The target is a Nudix hydrolase domain-containing protein from bacteria.

Target sequence: MKKGIDFIGVSVGALIVNDERKILLTKRSKNARNARNHWEAPGGAVHFWEKREDAIKREIKEELGIEIEISGVLQVADEILPKDKQHWLATTYLAKIKRGTPKIMEPEKCDEIGWFFLNNLPKPISYITYLDLKEYKKRLRNRR

Starting antibody Fv, with each chain numbered sequentially: VH: QITLKESGPTLVKPTQTLTLTCTVSGFSIADDILHWIRQPPGKALEWLGVIFFFDYEEYNAAFMSRLTITKDNSKNQVVLTMNNMDPVDTATYYCARMDIFIDGFDYWGQGTLVTVSS VL: DIQMTQSPSSLSASVGDRVTITCKASQDIQTDLAWYQQKPGKAPKLLIYDASKRYTGVPDRFSGSGYGTDFTFTISSLQPEDIATYFCQQNYRTPLTFGQGTKLEIK

The two are predicted to dock like this:
Amino acid sequence: MKKGIDFIGVSVGALIVNDERKILLTKRSKNARNARNHWEAPGGAVHFWEKREDAIKREIKEELGIEIEISGVLQVADEILPKDKQHWLATTYLAKIKRGTPKIMEPEKCDEIGWFFLNNLPKPISYITYLDLKEYKKRLRNRR
Amino acid sequence: QITLKESGPTLVKPTQTLTLTCTVSGFSIADDILHWIRQPPGKALEWLGVIFFFDYEEYNAAFMSRLTITKDNSKNQVVLTMNNMDPVDTATYYCARMDIFIDGFDYWGQGTLVTVSS
Amino acid sequence: DIQMTQSPSSLSASVGDRVTITCKASQDIQTDLAWYQQKPGKAPKLLIYDASKRYTGVPDRFSGSGYGTDFTFTISSLQPEDIATYFCQQNYRTPLTFGQGTKLEIK
């Protein structure tokens, strides 16, 4: 049985923001299961017996070769992708880099990485990252 | 130069199905978010629904039983299909783009008036 | 659904006047509010987004303010070309909803 296909998968993501207020996004491989060629916040599936915070730290290390500091949960969303026949319960964390410089560690899954301002985002973005960015924008407005 | 243009019939009989096409230039519908909005004569605008750059649509619950929004990326077109038209559905129909950063409809088509009468 | 109520429904003013239009949301929408201008037979034009930010190319005489449920749109010095209907729209939650509009006329 395959996570997110035969039963609801559990996934995690990180909206990683630097001191310049740029957001780290990764472009999914043209061979990805869903959101092919879409930009997204980095992340992946939670393993059986794995805590969500441990999962996101592991995924970020595996994908980007960095350590992150989690500030909190940005949102929990229902990622329902009927065309790709996938369903995920997604937790997105707000985070910053604790150590390292991001690089593509898994080129078979990720075609590009980059830092982007909210007012100059790359296109297209994944559904979950669209929801994440809307929530993040709301949080910035509430702090002022 | 970004443009959106609605096309389709201007006169529809009650119970018929309306099909309107929004033809887009200046950006790719595969990469952006398109909405359908209508305005009955002399009344407020009504949001009908949205289609995202992924396979997700969201509809106003008041219309969702009769409403389908689809797209054809090869023609850069978004299509509104609305079943079982009624005279109360007489309105100017618009397609519009909402920018993810602005959260406002920054580009609109010119609109097409659809009259539903026997 | 979030209901948007505008006041007044119509307004008559002279060139150079300060014009104020209000919009009230039925629940807290933070700053997820836009203002539009619509001239007869034309599509709406975006003037203000995020409650207070002018869209590109919009003259300085147009401004907006508010947070939560109460919002204000102002034209600081009315010009002849400002004859139009003005309306607000919330972006906080679907279905997206619009105010009924304020028809502005020049005397």

All structures and binding changes here are computed predictions, not laboratory measurements.

Problem: What does heavy-chain Asp31→Tyr, in CDR-H1, do?

Solution: Predicted binding is about the same, so the starting design stays. Either side chain rests against target Pro124, and the ring finds no new partner.

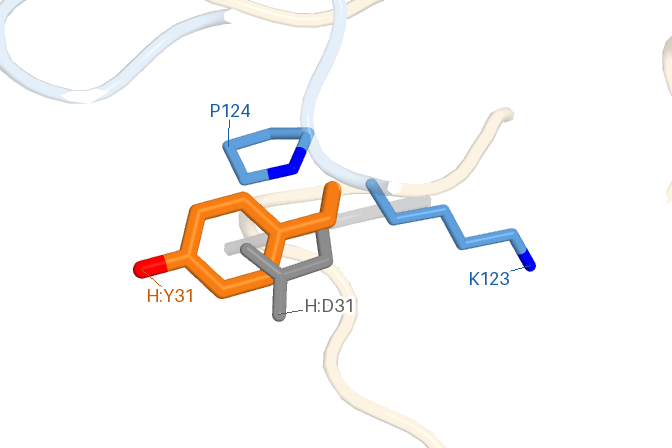
Heavy-chain Asp31→Tyr, with the old side chain in gray, the new one in orange, and target Lys123 and Pro124 in blue. Dashes in these pictures mark polar contacts in a single prediction; the text follows the consensus of the predictions, so the two can differ.

Problem: How does heavy-chain Ile100→Met, in CDR-H3, fare?

Solution: Computed binding holds level, and the substitution is dropped. Methionine keeps the contact with target Tyr130, reaches Leu133 and adds a backbone hydrogen bond to Lys137, without evident benefit.

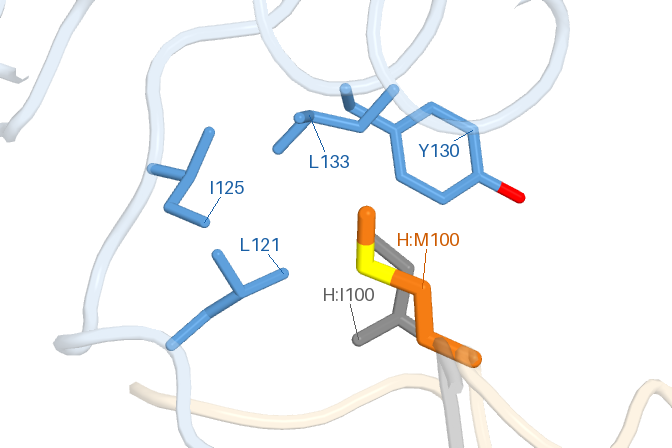
Heavy-chain Ile100→Met among target Leu121, Ile125, Tyr130 and Leu133.

Problem: What if heavy-chain Asp32→Tyr (CDR-H1) joins light-chain Thr31→Trp (CDR-L1) and Asp50→Glu (CDR-L2)?

Solution: Predicted binding hardly moves, and none is kept. Tyr32 trades a salt bridge with target Lys123 for a hydrogen bond and packing. Trp31 lies against target Arg141 and Asn142 instead of hydrogen-bonding to the arginine, while Glu50 pairs with target Lys137 as well as Arg141. These exchanges may offset one another.

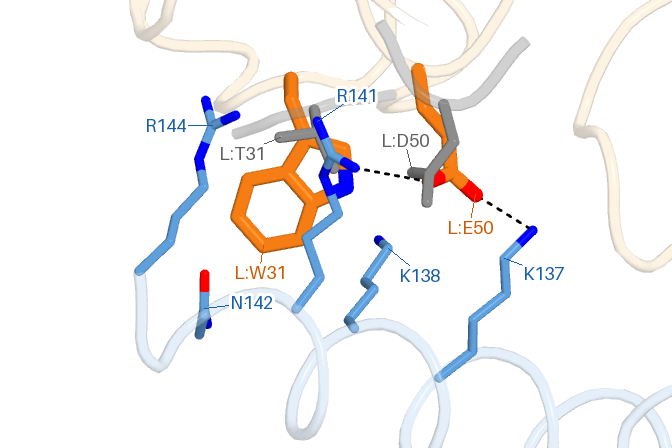
Light-chain Asp50→Glu and Thr31→Trp near target Lys137, Arg141 and Asn142.

Problem: What follows from light-chain Asp32→Trp, in CDR-L1?

Solution: A predicted gain makes this the best design so far. Aspartate's salt bridge with target Arg141 disappears, along with some hydrogen bonds elsewhere, but tryptophan spreads across target Lys134, Lys137, Lys138 and Arg141. Light-chain Gln30 also engages this patch. Lysine and arginine have long hydrocarbon stems, which probably suit a broad ring.

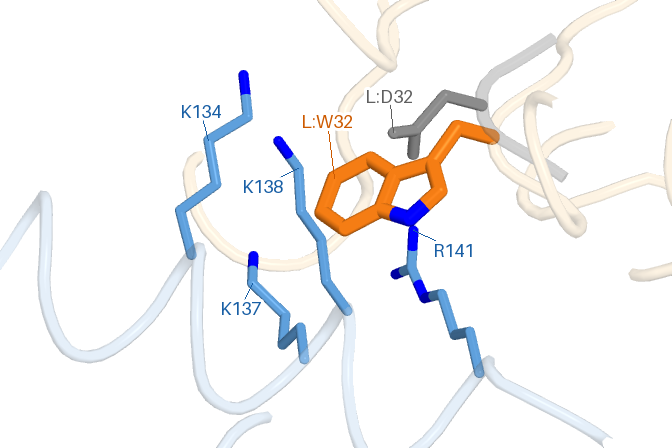
Light-chain Asp32→Trp with target Lys134, Lys137, Lys138 and Arg141.

Problem: And light-chain Trp32→Glu, at the same position?

Solution: Computed binding goes down, so tryptophan stays. Glutamate restores the salt bridge with target Arg141, but the wider packing and the light-chain Gln30 contacts are lost. Both acids trail tryptophan, suggesting that coverage matters more than charge here.

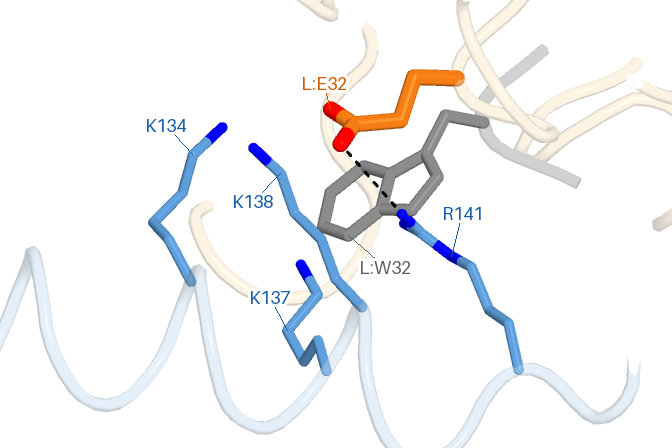
Light-chain Trp32→Glu with target Lys134, Lys137, Lys138 and Arg141.

Problem: What is the effect of heavy-chain Asp103→Tyr, in CDR-H3?

Solution: The predicted loss is large, and aspartate is retained. In the best design so far it forms salt bridges with target Lys137 and Arg141, which neutral tyrosine cannot do. The variant cannot be placed reliably on the target, so its contacts are unknown, but the acid seems to be an anchor.

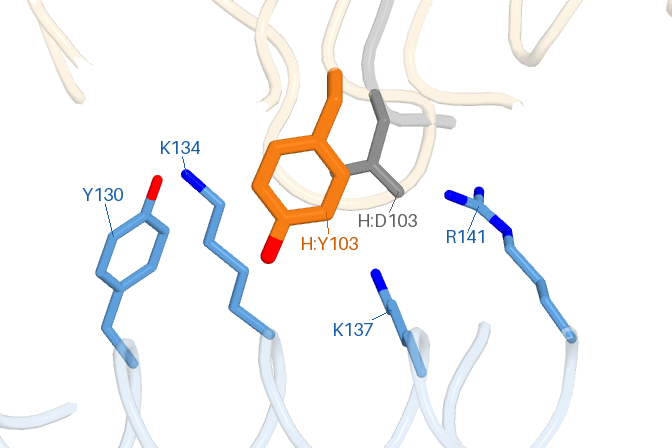
Heavy-chain Asp103→Tyr with target Tyr130, Lys134, Lys137 and Arg141.

Problem: How do heavy-chain Ile100→Trp and Asp103→Gln fare with light-chain Asp50→Glu?

Solution: Predicted binding is much weaker, and all are discarded. Beforehand, Ile100 touches target Ile125 and Tyr130, and both aspartates pair with target Arg141. Afterward, no trustworthy arrangement emerges. Losing the charge of Asp103 is a plausible cause, though this round does not isolate it.

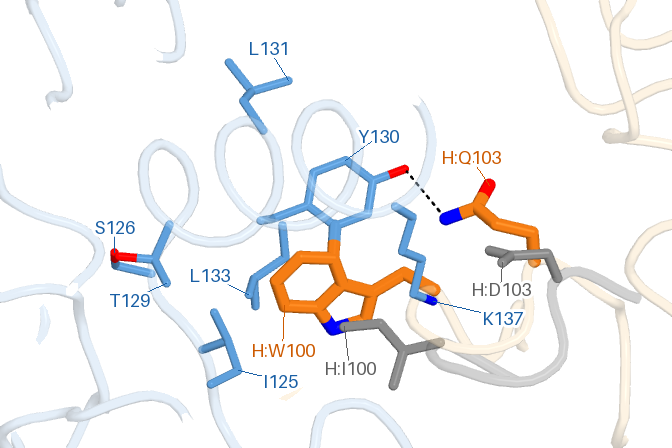
Heavy-chain Ile100→Trp and Asp103→Gln with target Ile125, Tyr130, Leu133 and Lys137.

Problem: What about heavy-chain Tyr56→Asn (CDR-H2) and Asp103→Asn with light-chain Tyr92→Phe (CDR-L3)?

Solution: Computed binding goes down sharply, leaving the best design so far unchanged. Tyr56 originally meets target Tyr127, and Tyr92 meets target Lys138, but the variant's placement is uncertain. Asparagine has roughly aspartate's shape without its charge, which again points to heavy-chain position 103, although the other substitutions may contribute.

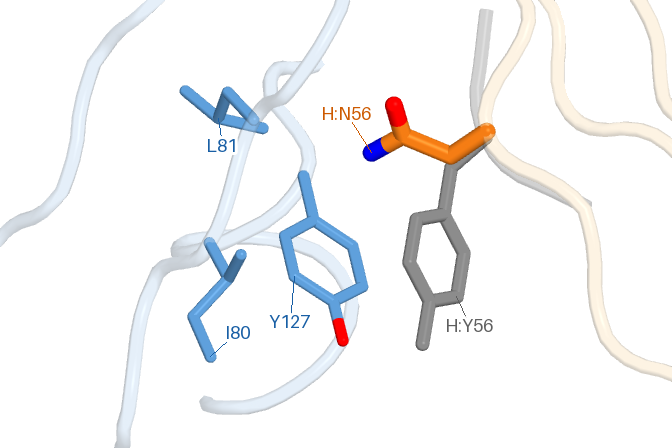
Heavy-chain Tyr56→Asn, overlaid on the earlier design's pose, near target Ile80, Leu81 and Tyr127.

Problem: What does heavy-chain Phe101→Asn, in CDR-H3, do?

Solution: Predicted binding is much stronger, and the substitution is carried forward. Phenylalanine leans on target Leu118 and Asn119, whereas asparagine sits against Asn119 and Asn120 and hydrogen-bonds to the backbone of Asn120 and Leu121. This target loop's available backbone probably suits a small amide better than a nonpolar ring. Heavy-chain Asp99 also gains a salt bridge with target Lys123.

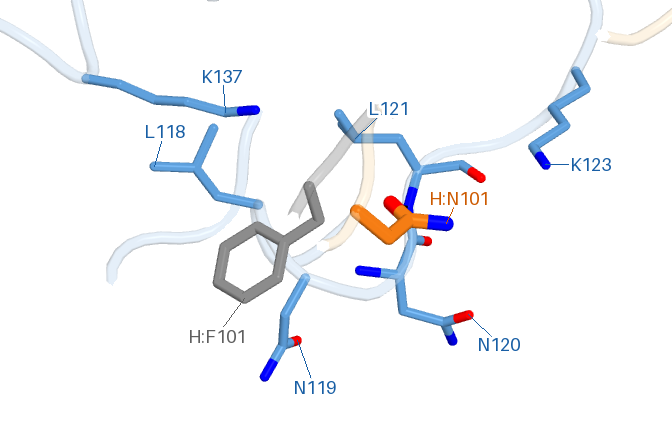
Heavy-chain Phe101→Asn beside target Leu118, Asn119, Asn120 and Leu121.

Problem: How does the design respond to heavy-chain Asp31→Asn?

Solution: Computed binding is essentially unchanged, so aspartate stays. Both residues only graze target Lys123 and Pro124. Together with the earlier tyrosine result, this suggests a tolerant position at the edge of the interface.

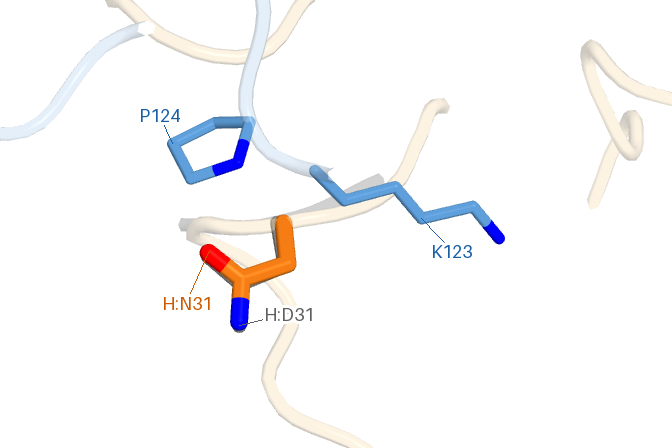
Heavy-chain Asp31→Asn near target Lys123 and Pro124.

Problem: What comes of heavy-chain Ile100→Tyr?

Solution: There is no clear predicted gain or loss, and isoleucine remains. Tyrosine preserves contact with target Leu121, Tyr130 and Lys137, adds Lys123 and Ile125, and hydrogen-bonds to the Pro122 backbone. Heavy-chain Asp55 loses a backbone hydrogen bond to target Lys83, but the contacts do not clearly explain the level result.

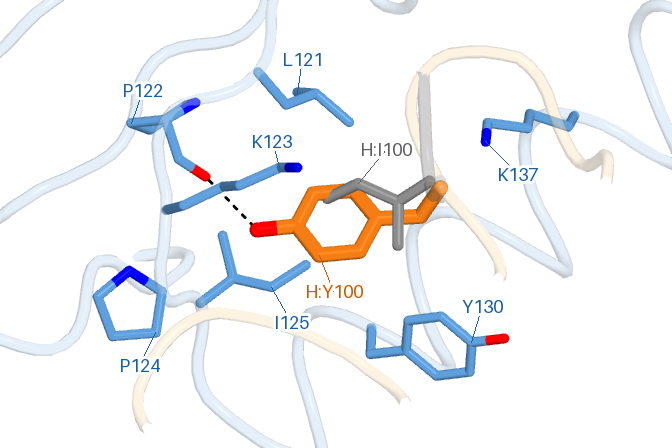
Heavy-chain Ile100→Tyr among target Leu121, Pro122, Lys123, Ile125 and Tyr130.

Problem: What if heavy-chain Ile100→Tyr comes with heavy-chain Tyr56→His and Met98→Phe (CDR-H3)?

Solution: Computed binding goes up, and all three enter the best design so far. His56 keeps the contact with target Tyr127, and Phe98 brushes target Tyr130, where methionine has no consistent partner. Tyr100 again reaches target Ile125 and the Pro122 backbone, while heavy-chain Phe54 gains contact with target Tyr130. Since Tyr100 alone makes little difference, the gain presumably involves its companions or the combination.

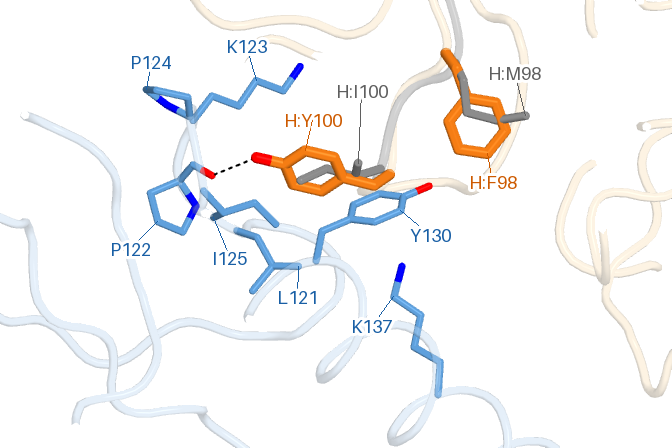
Heavy-chain Ile100→Tyr and Met98→Phe with target Leu121, Pro122, Ile125 and Tyr130.

Problem: What is the effect of heavy-chain Glu57→Lys, in CDR-H2?

Solution: It brings a large predicted loss and is dropped. Glutamate forms a salt bridge with target Lys83, while lysine finds no lasting contact and may be repelled. The antibody shifts, separating heavy-chain Asp32 from target Lys123 and heavy-chain Ile33 from target Tyr130.

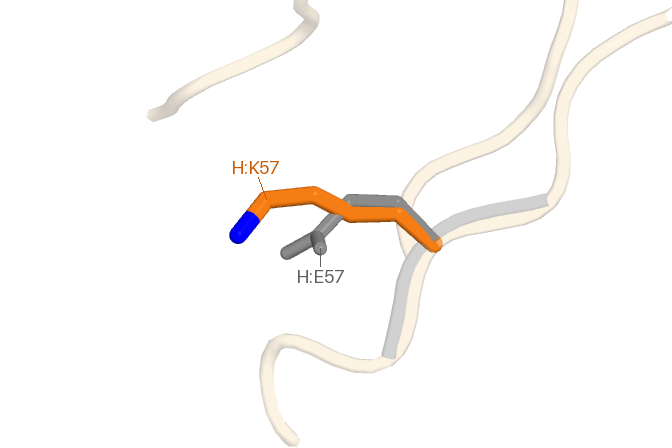
Heavy-chain Glu57→Lys, with the earlier binder overlaid on the new pose and no target residue near enough to draw.

Problem: How do heavy-chain Phe53→Tyr and Phe54→Ala (both CDR-H2) fare with heavy-chain Tyr100→Ile?

Solution: Predicted binding stays about level, and the set is not adopted. Tyr53 still covers target Pro124 and Ile125. Ala54 gives up target Ser126, Tyr127 and Tyr130, and Ile100 loses target Ile125 and Pro122. New interactions of heavy-chain Phe52 and His56 with target Tyr127 may compensate.

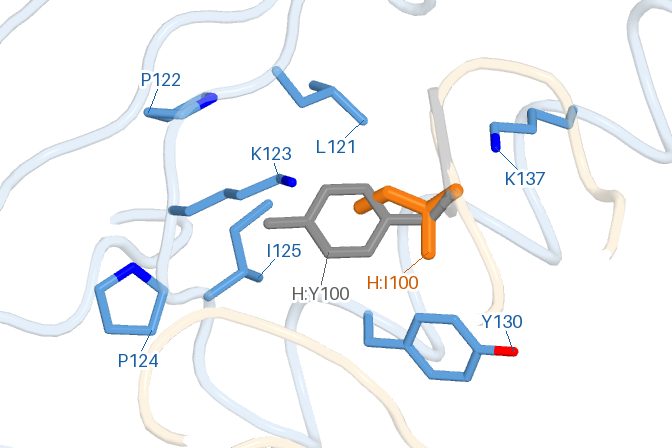
Heavy-chain Tyr100→Ile among target Leu121, Pro122, Ile125 and Tyr130.

The best design overall carries light-chain Asp32→Trp and heavy-chain Tyr56→His, Met98→Phe, Ile100→Tyr and Phe101→Asn. Its predicted binding is much stronger than the starting design's, and its interface is modelled with confidence.

Final sequence: VH: QITLKESGPTLVKPTQTLTLTCTVSGFSIADDILHWIRQPPGKALEWLGVIFFFDHEEYNAAFMSRLTITKDNSKNQVVLTMNNMDPVDTATYYCARFDYNIDGFDYWGQGTLVTVSS VL: DIQMTQSPSSLSASVGDRVTITCKASQDIQTWLAWYQQKPGKAPKLLIYDASKRYTGVPDRFSGSGYGTDFTFTISSLQPEDIATYFCQQNYRTPLTFGQGTKLEIK

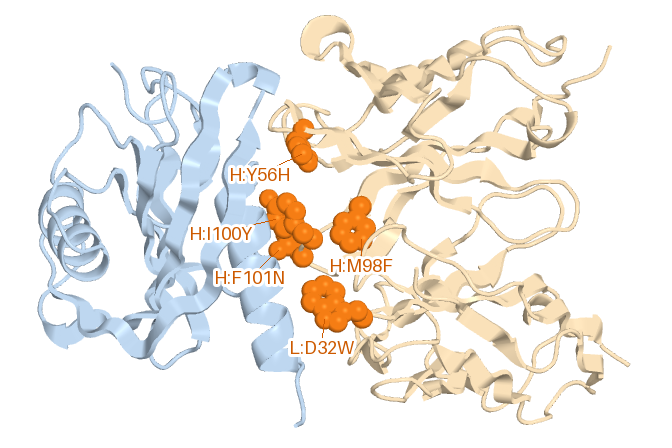
The final complex, with the target in pale blue, the binder in pale orange and the substituted side chains as orange spheres.

Against this target, the predictions favor a broad aromatic side chain at light-chain position 32, lying across the target's basic helix, and a small amide at heavy-chain position 101, bonding to the backbone of target Asn120 and Leu121. They also favor acids at heavy-chain position 103, facing target Lys137 and Arg141, and heavy-chain position 57, facing target Lys83.

Around target Tyr127 and Tyr130, heavy-chain His56, Phe98 and Tyr100 are favored as a set. Heavy-chain position 100 by itself accepts isoleucine, methionine or tyrosine, and heavy-chain position 31 is also tolerant. The predictions argue against removing the charge of heavy-chain Asp103, reversing that of heavy-chain Glu57, or placing an acid at light-chain position 32 merely because the target is positively charged there.